Biochemist: This site on ribonuclease VapC from a Chloroflexia bacterium mixes greasy helical surface with arginines and aspartates. How does a nanobody cover the hydrocarbon while satisfying the charges?

Target: MIFLDANVFLRALTRSSDPNTERMRRIADNLFRRVGRGDIDVTTSDAVIAEVAFILTAKSHYHLAVDDAAERLAALLRLQGVRLRPKHVILRALDLWAERPKLEFVDALTASYAQQAGIELATFDTDFDELPGITRWQPEEGDPNGRRF

Starting nanobody: QVQLVESGGGVVQTGDSLMLSCTVSGHTYDDAGKGWFRQTPRKQREFVAAIKDALGLTIYGNSVKGRFTVSRDNAKNMVYLRMNSLKPEDTAVYFCAVDEMLLGSLRRAEEYDYWGQGTQVTVSS

Modelled complex:
Amino acid sequence: MIFLDANVFLRALTRSSDPNTERMRRIADNLFRRVGRGDIDVTTSDAVIAEVAFILTAKSHYHLAVDDAAERLAALLRLQGVRLRPKHVILRALDLWAERPKLEFVDALTASYAQQAGIELATFDTDFDELPGITRWQPEEGDPNGRRF
Amino acid sequence: QVQLVESGGGVVQTGDSLMLSCTVSGHTYDDAGKGWFRQTPRKQREFVAAIKDALGLTIYGNSVKGRFTVSRDNAKNMVYLRMNSLKPEDTAVYFCAVDEMLLGSLRRAEEYDYWGQGTQVTVSS
Repeated sequence: MIFLDANVFLRALTRSSDPNTERMRRIADNLFRRVGRGDIDVTTSDAVIAEVAFILTAKSHYHLAVDDAAERLAALLRLQGVRLRPKHVILRALDLWAERPKLEFVDALTASYAQQAGIELATFDTDFDELPGITRWQPEEGDPNGRRF
Repeated sequence: QVQLVESGGGVVQTGDSLMLSCTVSGHTYDDAGKGWFRQTPRKQREFVAAIKDALGLTIYGNSVKGRFTVSRDNAKNMVYLRMNSLKPEDTAVYFCAVDEMLLGSLRRAEEYDYWGQGTQVTVSS
């Protein structure tokens, strides 16, 4: 079992004209081919996936369209040797993100976790208001029992 | 060295079907991405279809979805494009291409490593 850092994902998901970066891409590409064949098991964290999603789409970095970035990440995460818990939550987050590209990936991931657990989401962000299966937690305005104070 | 040779182009009528073939020779991965693009004079190459077995992916350009089918025979090193319900706007030079990158975009021509010379398809009114 090998834990993968964000750079390994980024090398496998992107091309570069720099020869050293392309050498690293070929190494990462071969690793994921072995992962897809089931010869190697790998894992990572949802924090690493969120970092990759950000770097792939950020204007200052790769500036990929959200649907392109989501498609590449989903294809990678579906490889047989990729061991994540929970993998289906992250895959659903990528689908939601591709459907609603104005969301940050971290927000799509947050929604996916809340949907999976069937729990209310406490947030100040109105981007969640149009998402199906999300129940916003609402704090009470003021104390209804009038503890004056 | 990797070489790609397209065949099966020709002149057909609107509504006809046609199948293009691409022979892939030299060293390449069986699970490499295999794609079809087309080009008319004065236009950029347009993505048509691609298949990548390693990811279980088969994808189509919007203008051909439901009419065209991409397939392959890895034992024969062949890639195919079945084109049904052909229209005059399908008239183009069709190119097959191979992308050795496992996780690259199959829709972007610049991400393909090897290209054939093309075959002409002409669809008459």

Structural biologist: Mostly with CDR3. Numbering each chain sequentially, binder Met101, Leu102 and Leu103 lie against the target, while binder Asp31, Asp99, Glu111 and Asp113 pair with its arginines. All the structures and outcomes here are computed predictions, not measurements.

Biochemist: Is p.Leu55Phe + p.Leu103Arg an upgrade for binding?

Structural biologist: No, it's a large predicted downgrade, with no reliable pose. Binder Leu55 only grazes the target, but Leu103 sits against target Ala12, Leu13, Phe32, Ala75 and Leu76. Burying a charge there is the likelier culprit.

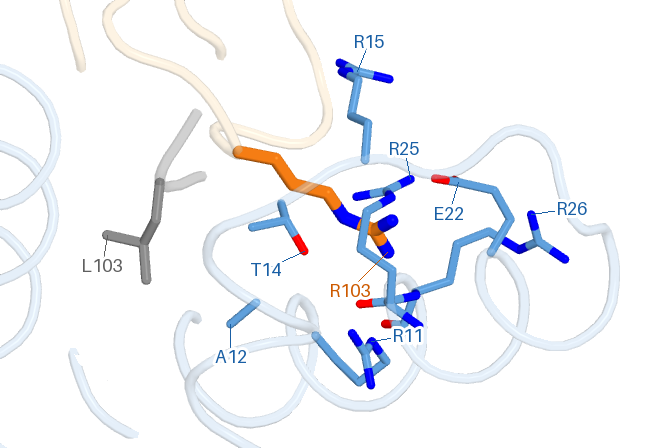
The p.Leu103Arg variant overlaid on the earlier pose near target Ala12, Arg15 and Arg25, with the old side chain gray, the new orange and target residues blue. Each close-up shows one of several predicted models, with close polar atoms joined by dashes; the description keeps to bonds found in a majority of the models.

Biochemist: Does p.Asp99Phe + p.Glu111Leu disrupt association?

Structural biologist: Yes, severely, the prediction says, and no convincing complex forms. In the lead, binder Asp99 pairs with target Arg15, while Glu111 pairs with target Arg72 and makes a backbone hydrogen bond to Arg15. Hydrocarbon replaces neither salt bridge.

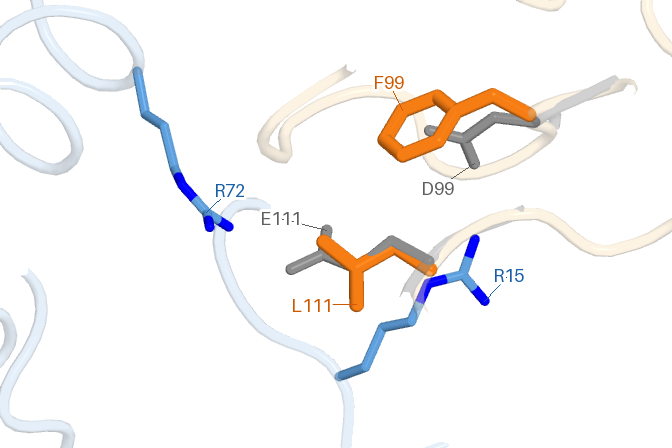
The p.Asp99Phe + p.Glu111Leu variant overlaid on the earlier pose, with target Arg15 and Arg72.

Biochemist: Does p.Ser105Gln + p.Arg108Lys weaken binding?

Structural biologist: Yes, greatly, in the model, leaving the pose uncertain. Binder Ser105 skims target Asp68 and Arg72, and Arg108 pairs with Asp68. Lysine keeps the charge, so crowding by glutamine may be responsible.

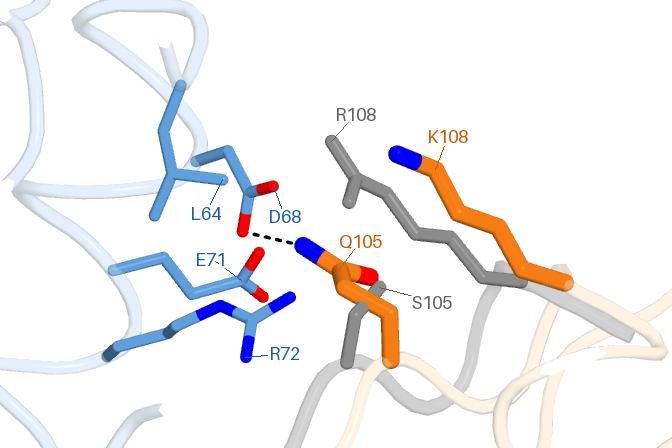
The p.Ser105Gln + p.Arg108Lys side chains near target Asp68, Glu71 and Arg72.

Biochemist: After p.Thr28Ile + p.Lys34Tyr, does the nanobody bind more or less avidly?

Structural biologist: Less avidly, by prediction, and without a trustworthy pose. Neither CDR1 position has a steady target contact in the lead, so contacts don't explain it.

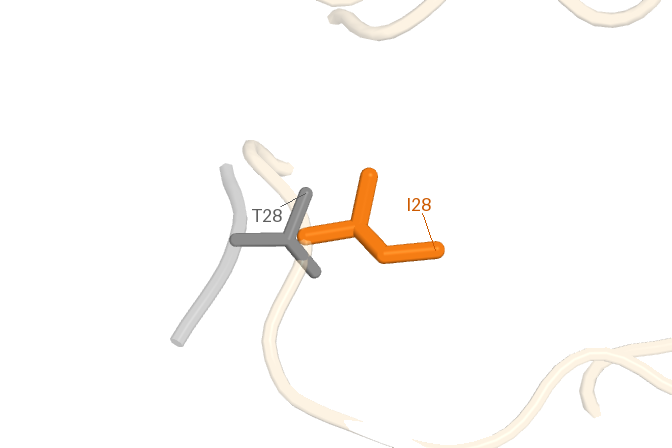
The p.Thr28Ile site, with no target residue close enough to draw.

Biochemist: Does p.Asp99Lys + p.Arg108Lys compromise binding?

Structural biologist: No, it's a predicted improvement and becomes the current lead. Binder Lys108 keeps the bridge to target Asp68, still near the like charge of Arg72. Lys99 gives up the bridge to target Arg15, so that pairing looks dispensable. The gain itself is unexplained, but it points suspicion at Leu111 and Gln105 in the earlier steps.

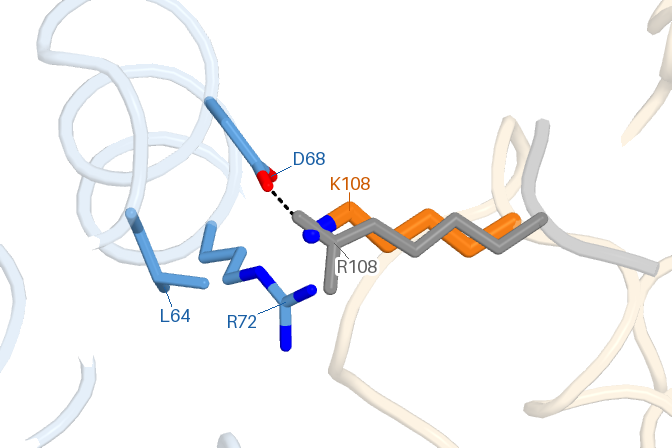
The p.Arg108Lys site with target Leu64, Asp68 and Arg72.

Biochemist: Is p.Leu102Ile + p.Leu103Ile an upgrade over the current lead?

Structural biologist: No, it's a predicted downgrade. Binder Ile102 loses target Leu79, and Ile103 leaves target Leu13, Ala75 and Leu76 for Arg25 and Asp29. Binder Glu111 and Asp113 lose their bonds to target Arg15, though Asp31 gains a bridge to target Arg37. Branching near the backbone may reseat the loop.

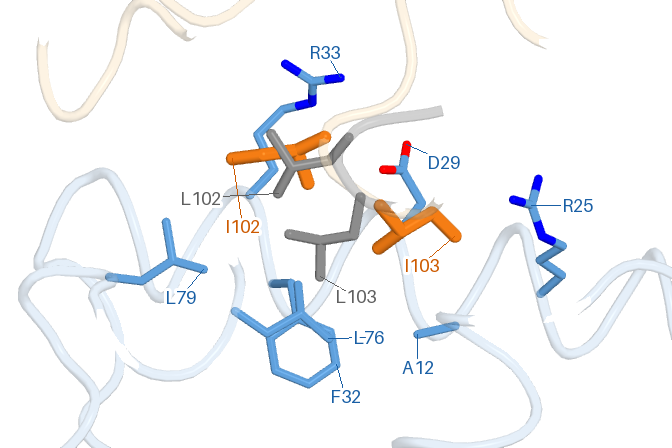
The p.Leu102Ile + p.Leu103Ile side chains among target Ala12, Asp29, Phe32 and Arg33.

Biochemist: Does p.Gly104Glu + p.Ser105Arg disrupt association?

Structural biologist: Yes, modelled association is badly disrupted, with no dependable pose. Binder Gly104 brushes target Ala12, Leu13 and Arg72, and Ser105 also borders Arg72. Long, charged side chains probably lack room there.

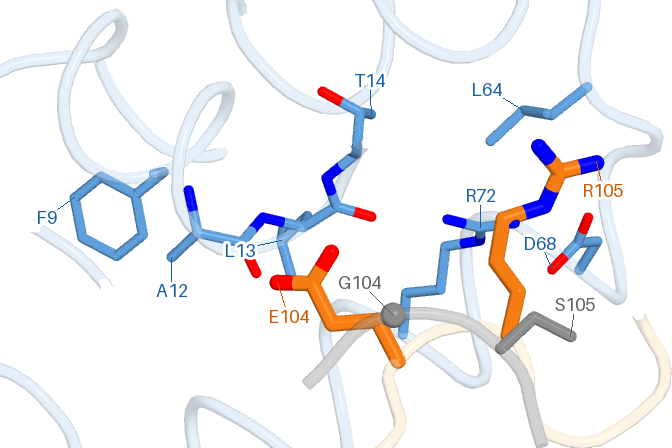
The p.Gly104Glu + p.Ser105Arg variant overlaid on the earlier pose, with target Leu13, Asp68 and Arg72.

Biochemist: Does p.Leu57Ile + p.Leu103Phe weaken binding?

Structural biologist: No, it strengthens predicted binding, and both mutations carry forward. Binder Phe103 meets the same hydrophobic residues as leucine, plausibly filling the space better. Binder Leu102 adds packing against target Asp29, while Arg107 loses a bridge to target Glu71. Position 57 in CDR2 has no steady contact either way, though it could contribute indirectly.

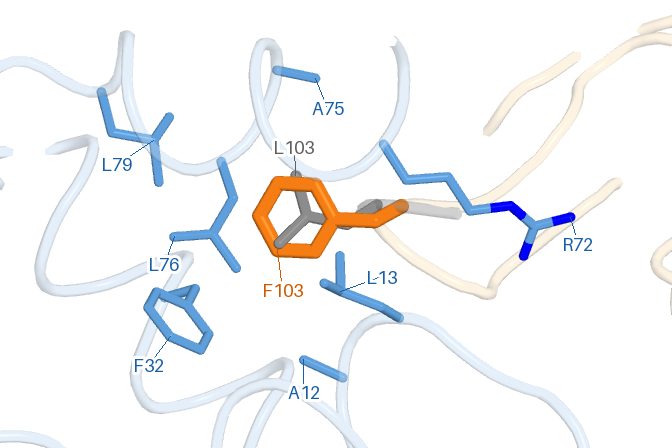
The p.Leu103Phe site among target Ala12, Leu13, Phe32, Ala75 and Leu76.

Biochemist: After p.Tyr29Trp + p.Asp113Gln, is binding more or less avid?

Structural biologist: Less avid, the model suggests. Binder Trp29 rests on target Arg33 as tyrosine does, but Gln113 merely touches target Arg15, without a salt bridge. Binder Met101 and Glu111 also lose Arg15, and new bridges from Glu100 to target Arg25 and Arg26 apparently don't compensate.

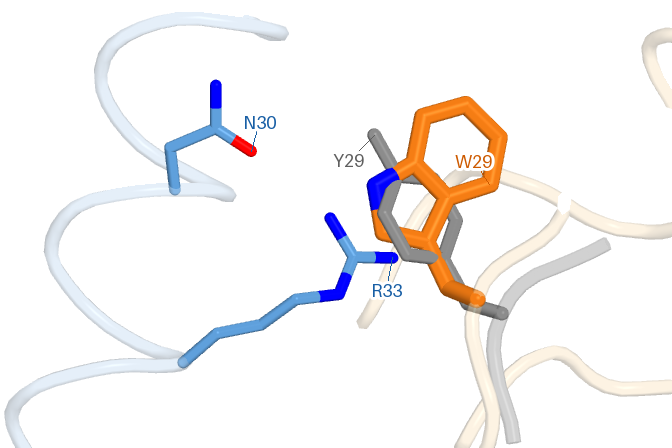
The p.Tyr29Trp site beside target Asn30 and Arg33.

Biochemist: Does p.Lys34Tyr + p.Asp53Ser compromise binding?

Structural biologist: No, it's a computed improvement and the new lead. Neither position steadily touches the target before or after, so any influence is presumably indirect. Tyr34 also appears in the earlier losing pair, so its partner mutation or background seems to matter.

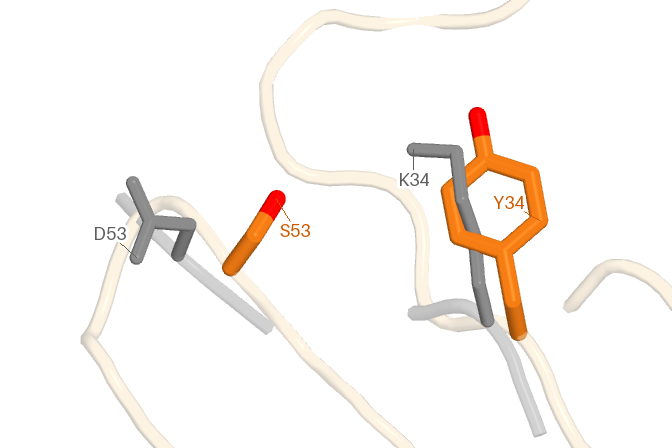
The p.Lys34Tyr + p.Asp53Ser sites, with no target residue close enough to draw.

Biochemist: Is p.Tyr29Phe + p.Met101Ser an upgrade?

Structural biologist: No, the prediction makes it a downgrade. Binder Phe29 stays on target Arg33. Met101 spans target Leu13, Thr14, Arg15 and Arg25, whereas serine hydrogen-bonds to Arg15 but misses Leu13 and Thr14. Binder Asp113 also nears target Glu22, a like charge. The lost packing probably outweighs the new bond.

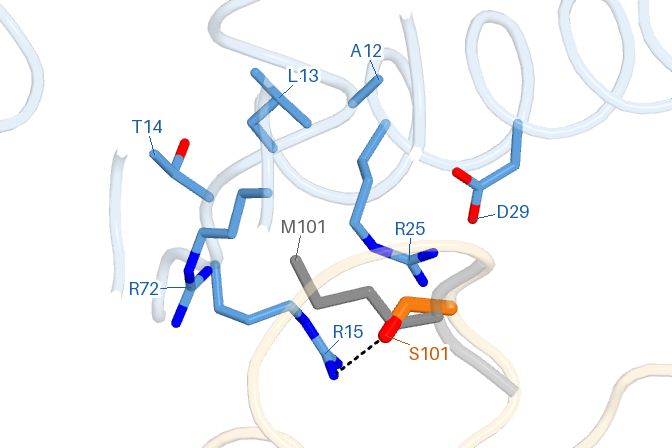
The p.Met101Ser site with target Leu13, Thr14, Arg15 and Arg25.

Biochemist: Does p.Gly104Tyr + p.Lys108Leu disrupt association?

Structural biologist: Yes, drastically in the prediction, which finds no credible pose. A ring replaces the binder glycine beside target Arg72, and leucine cannot pair with target Asp68. Either could be responsible.

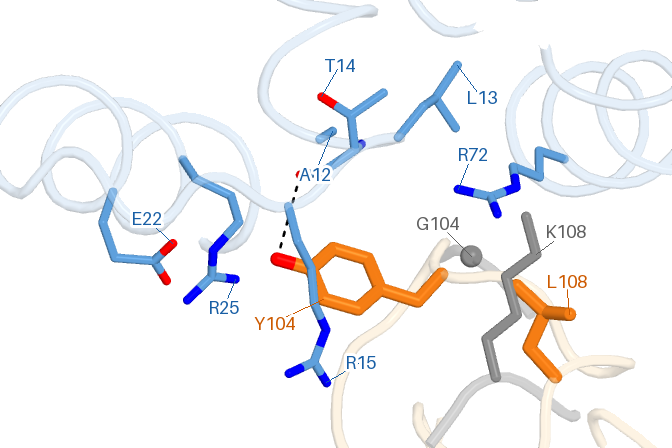
The p.Gly104Tyr + p.Lys108Leu variant overlaid on the earlier pose, with target Leu13, Arg15 and Arg72.

Biochemist: Does p.Tyr29Arg + p.Phe103Leu weaken binding?

Structural biologist: Yes, predicted binding drops sharply. Binder Arg29 puts positive charge against target Arg33. Leu103 gains a backbone hydrogen bond to target Asp29 but loses Ala75, and binder Met101 slips off target Leu13 and Thr14. Leucine serves in earlier leads, so repulsion probably contributes.

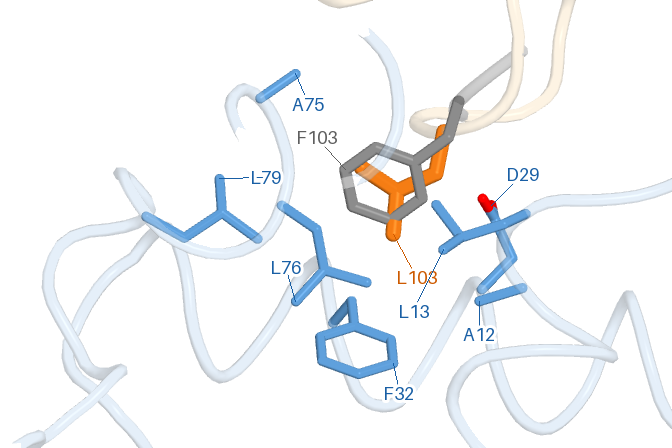
The p.Phe103Leu site among target Leu13, Asp29, Phe32 and Leu76.

Biochemist: After p.Phe103Ile + p.Ser105Asn, more avid or less?

Structural biologist: Far less, as modelled. Binder Asn105 gains a hydrogen bond to target Asp68, but Ile103 loses target Ala12 and Phe32 while picking up Arg72. Isoleucine again seems to cover only part of the hydrophobic patch.

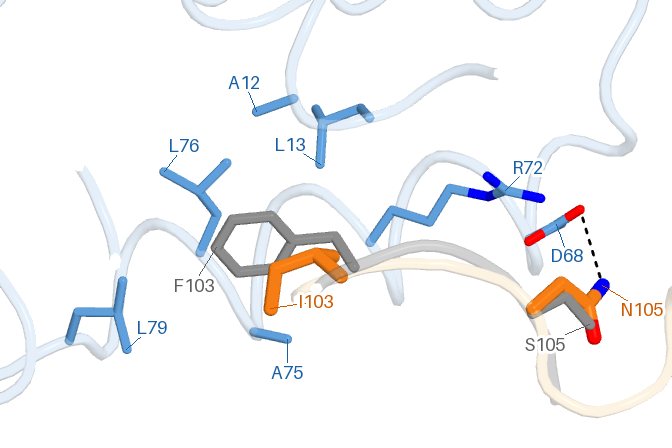
The p.Phe103Ile + p.Ser105Asn side chains near target Leu13, Asp68, Arg72 and Leu76.

Biochemist: Does p.Tyr29Phe + p.Asp113Gly compromise binding?

Structural biologist: Yes, heavily, by prediction. Binder Phe29 retains target Arg33, but Gly113 hardly reaches target Arg15, and Met101 loses target Leu13. Binder Glu100 now pairs with target Arg15 and Arg25, without rescuing it. Both replacements of Asp113 fare poorly, suggesting its charge matters, though each also changes position 29.

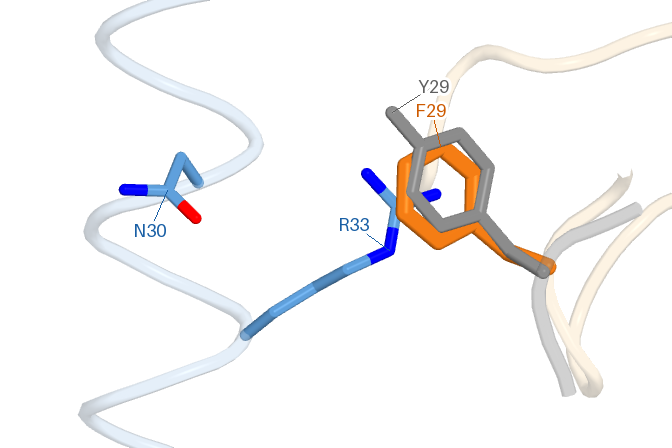
The p.Tyr29Phe site beside target Asn30 and Arg33.

Biochemist: Is p.Met101Tyr + p.Phe103Ile an upgrade?

Structural biologist: No, it's a steep predicted downgrade, with no believable pose. Both binder positions contact target Leu13 in the lead. Tyrosine may be too rigid to replace methionine, and isoleucine is already suspect.

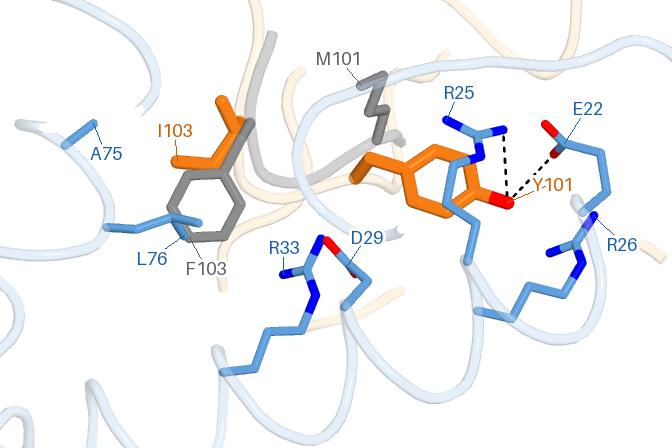
The p.Met101Tyr + p.Phe103Ile side chains with target Arg25, Asp29, Arg33 and Leu76.

Biochemist: Which design comes out best overall?

Structural biologist: The one carrying p.Lys34Tyr + p.Asp53Ser + p.Leu57Ile + p.Asp99Lys + p.Leu103Phe + p.Arg108Lys. Its predicted binding is far better than the start's, with moderate confidence in the interface.

Final nanobody: QVQLVESGGGVVQTGDSLMLSCTVSGHTYDDAGYGWFRQTPRKQREFVAAIKSALGITIYGNSVKGRFTVSRDNAKNMVYLRMNSLKPEDTAVYFCAVKEMLFGSLRKAEEYDYWGQGTQVTVSS

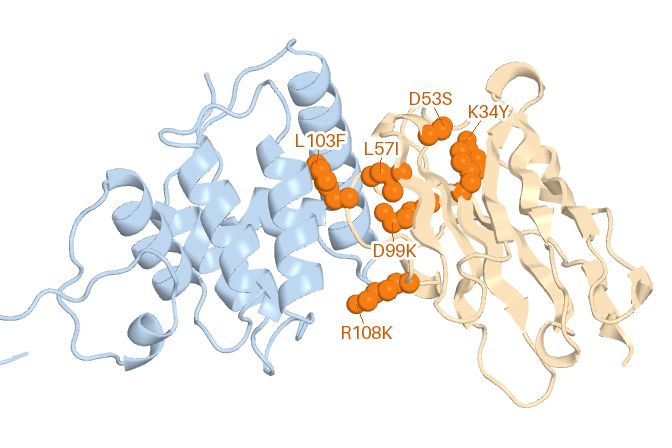
The final complex, target pale blue and binder pale orange, with side chains that differ from the start as orange spheres.

Biochemist: So what does this target want from a binder?

Structural biologist: The predictions favor a hydrophobic CDR3 core: flexible Met101, Leu102 against target Phe32 and Arg33, and Phe103 on the patch formed by target Ala12, Leu13, Phe32, Ala75 and Leu76. Around it they favor complementary charges: binder Asp31 for target Arg33, Glu111 for Arg72, Asp113 for Arg15, and Lys108 for Asp68. Binder Tyr29 lies on target Arg33, and positions 104 and 105 stay small.

They disfavor charge or isoleucine at binder position 103, bulk at 104 or 105, a cation at 29, and removing the charges at 108, 111 or 113. Because the mutations come in pairs, each individual preference remains an inference.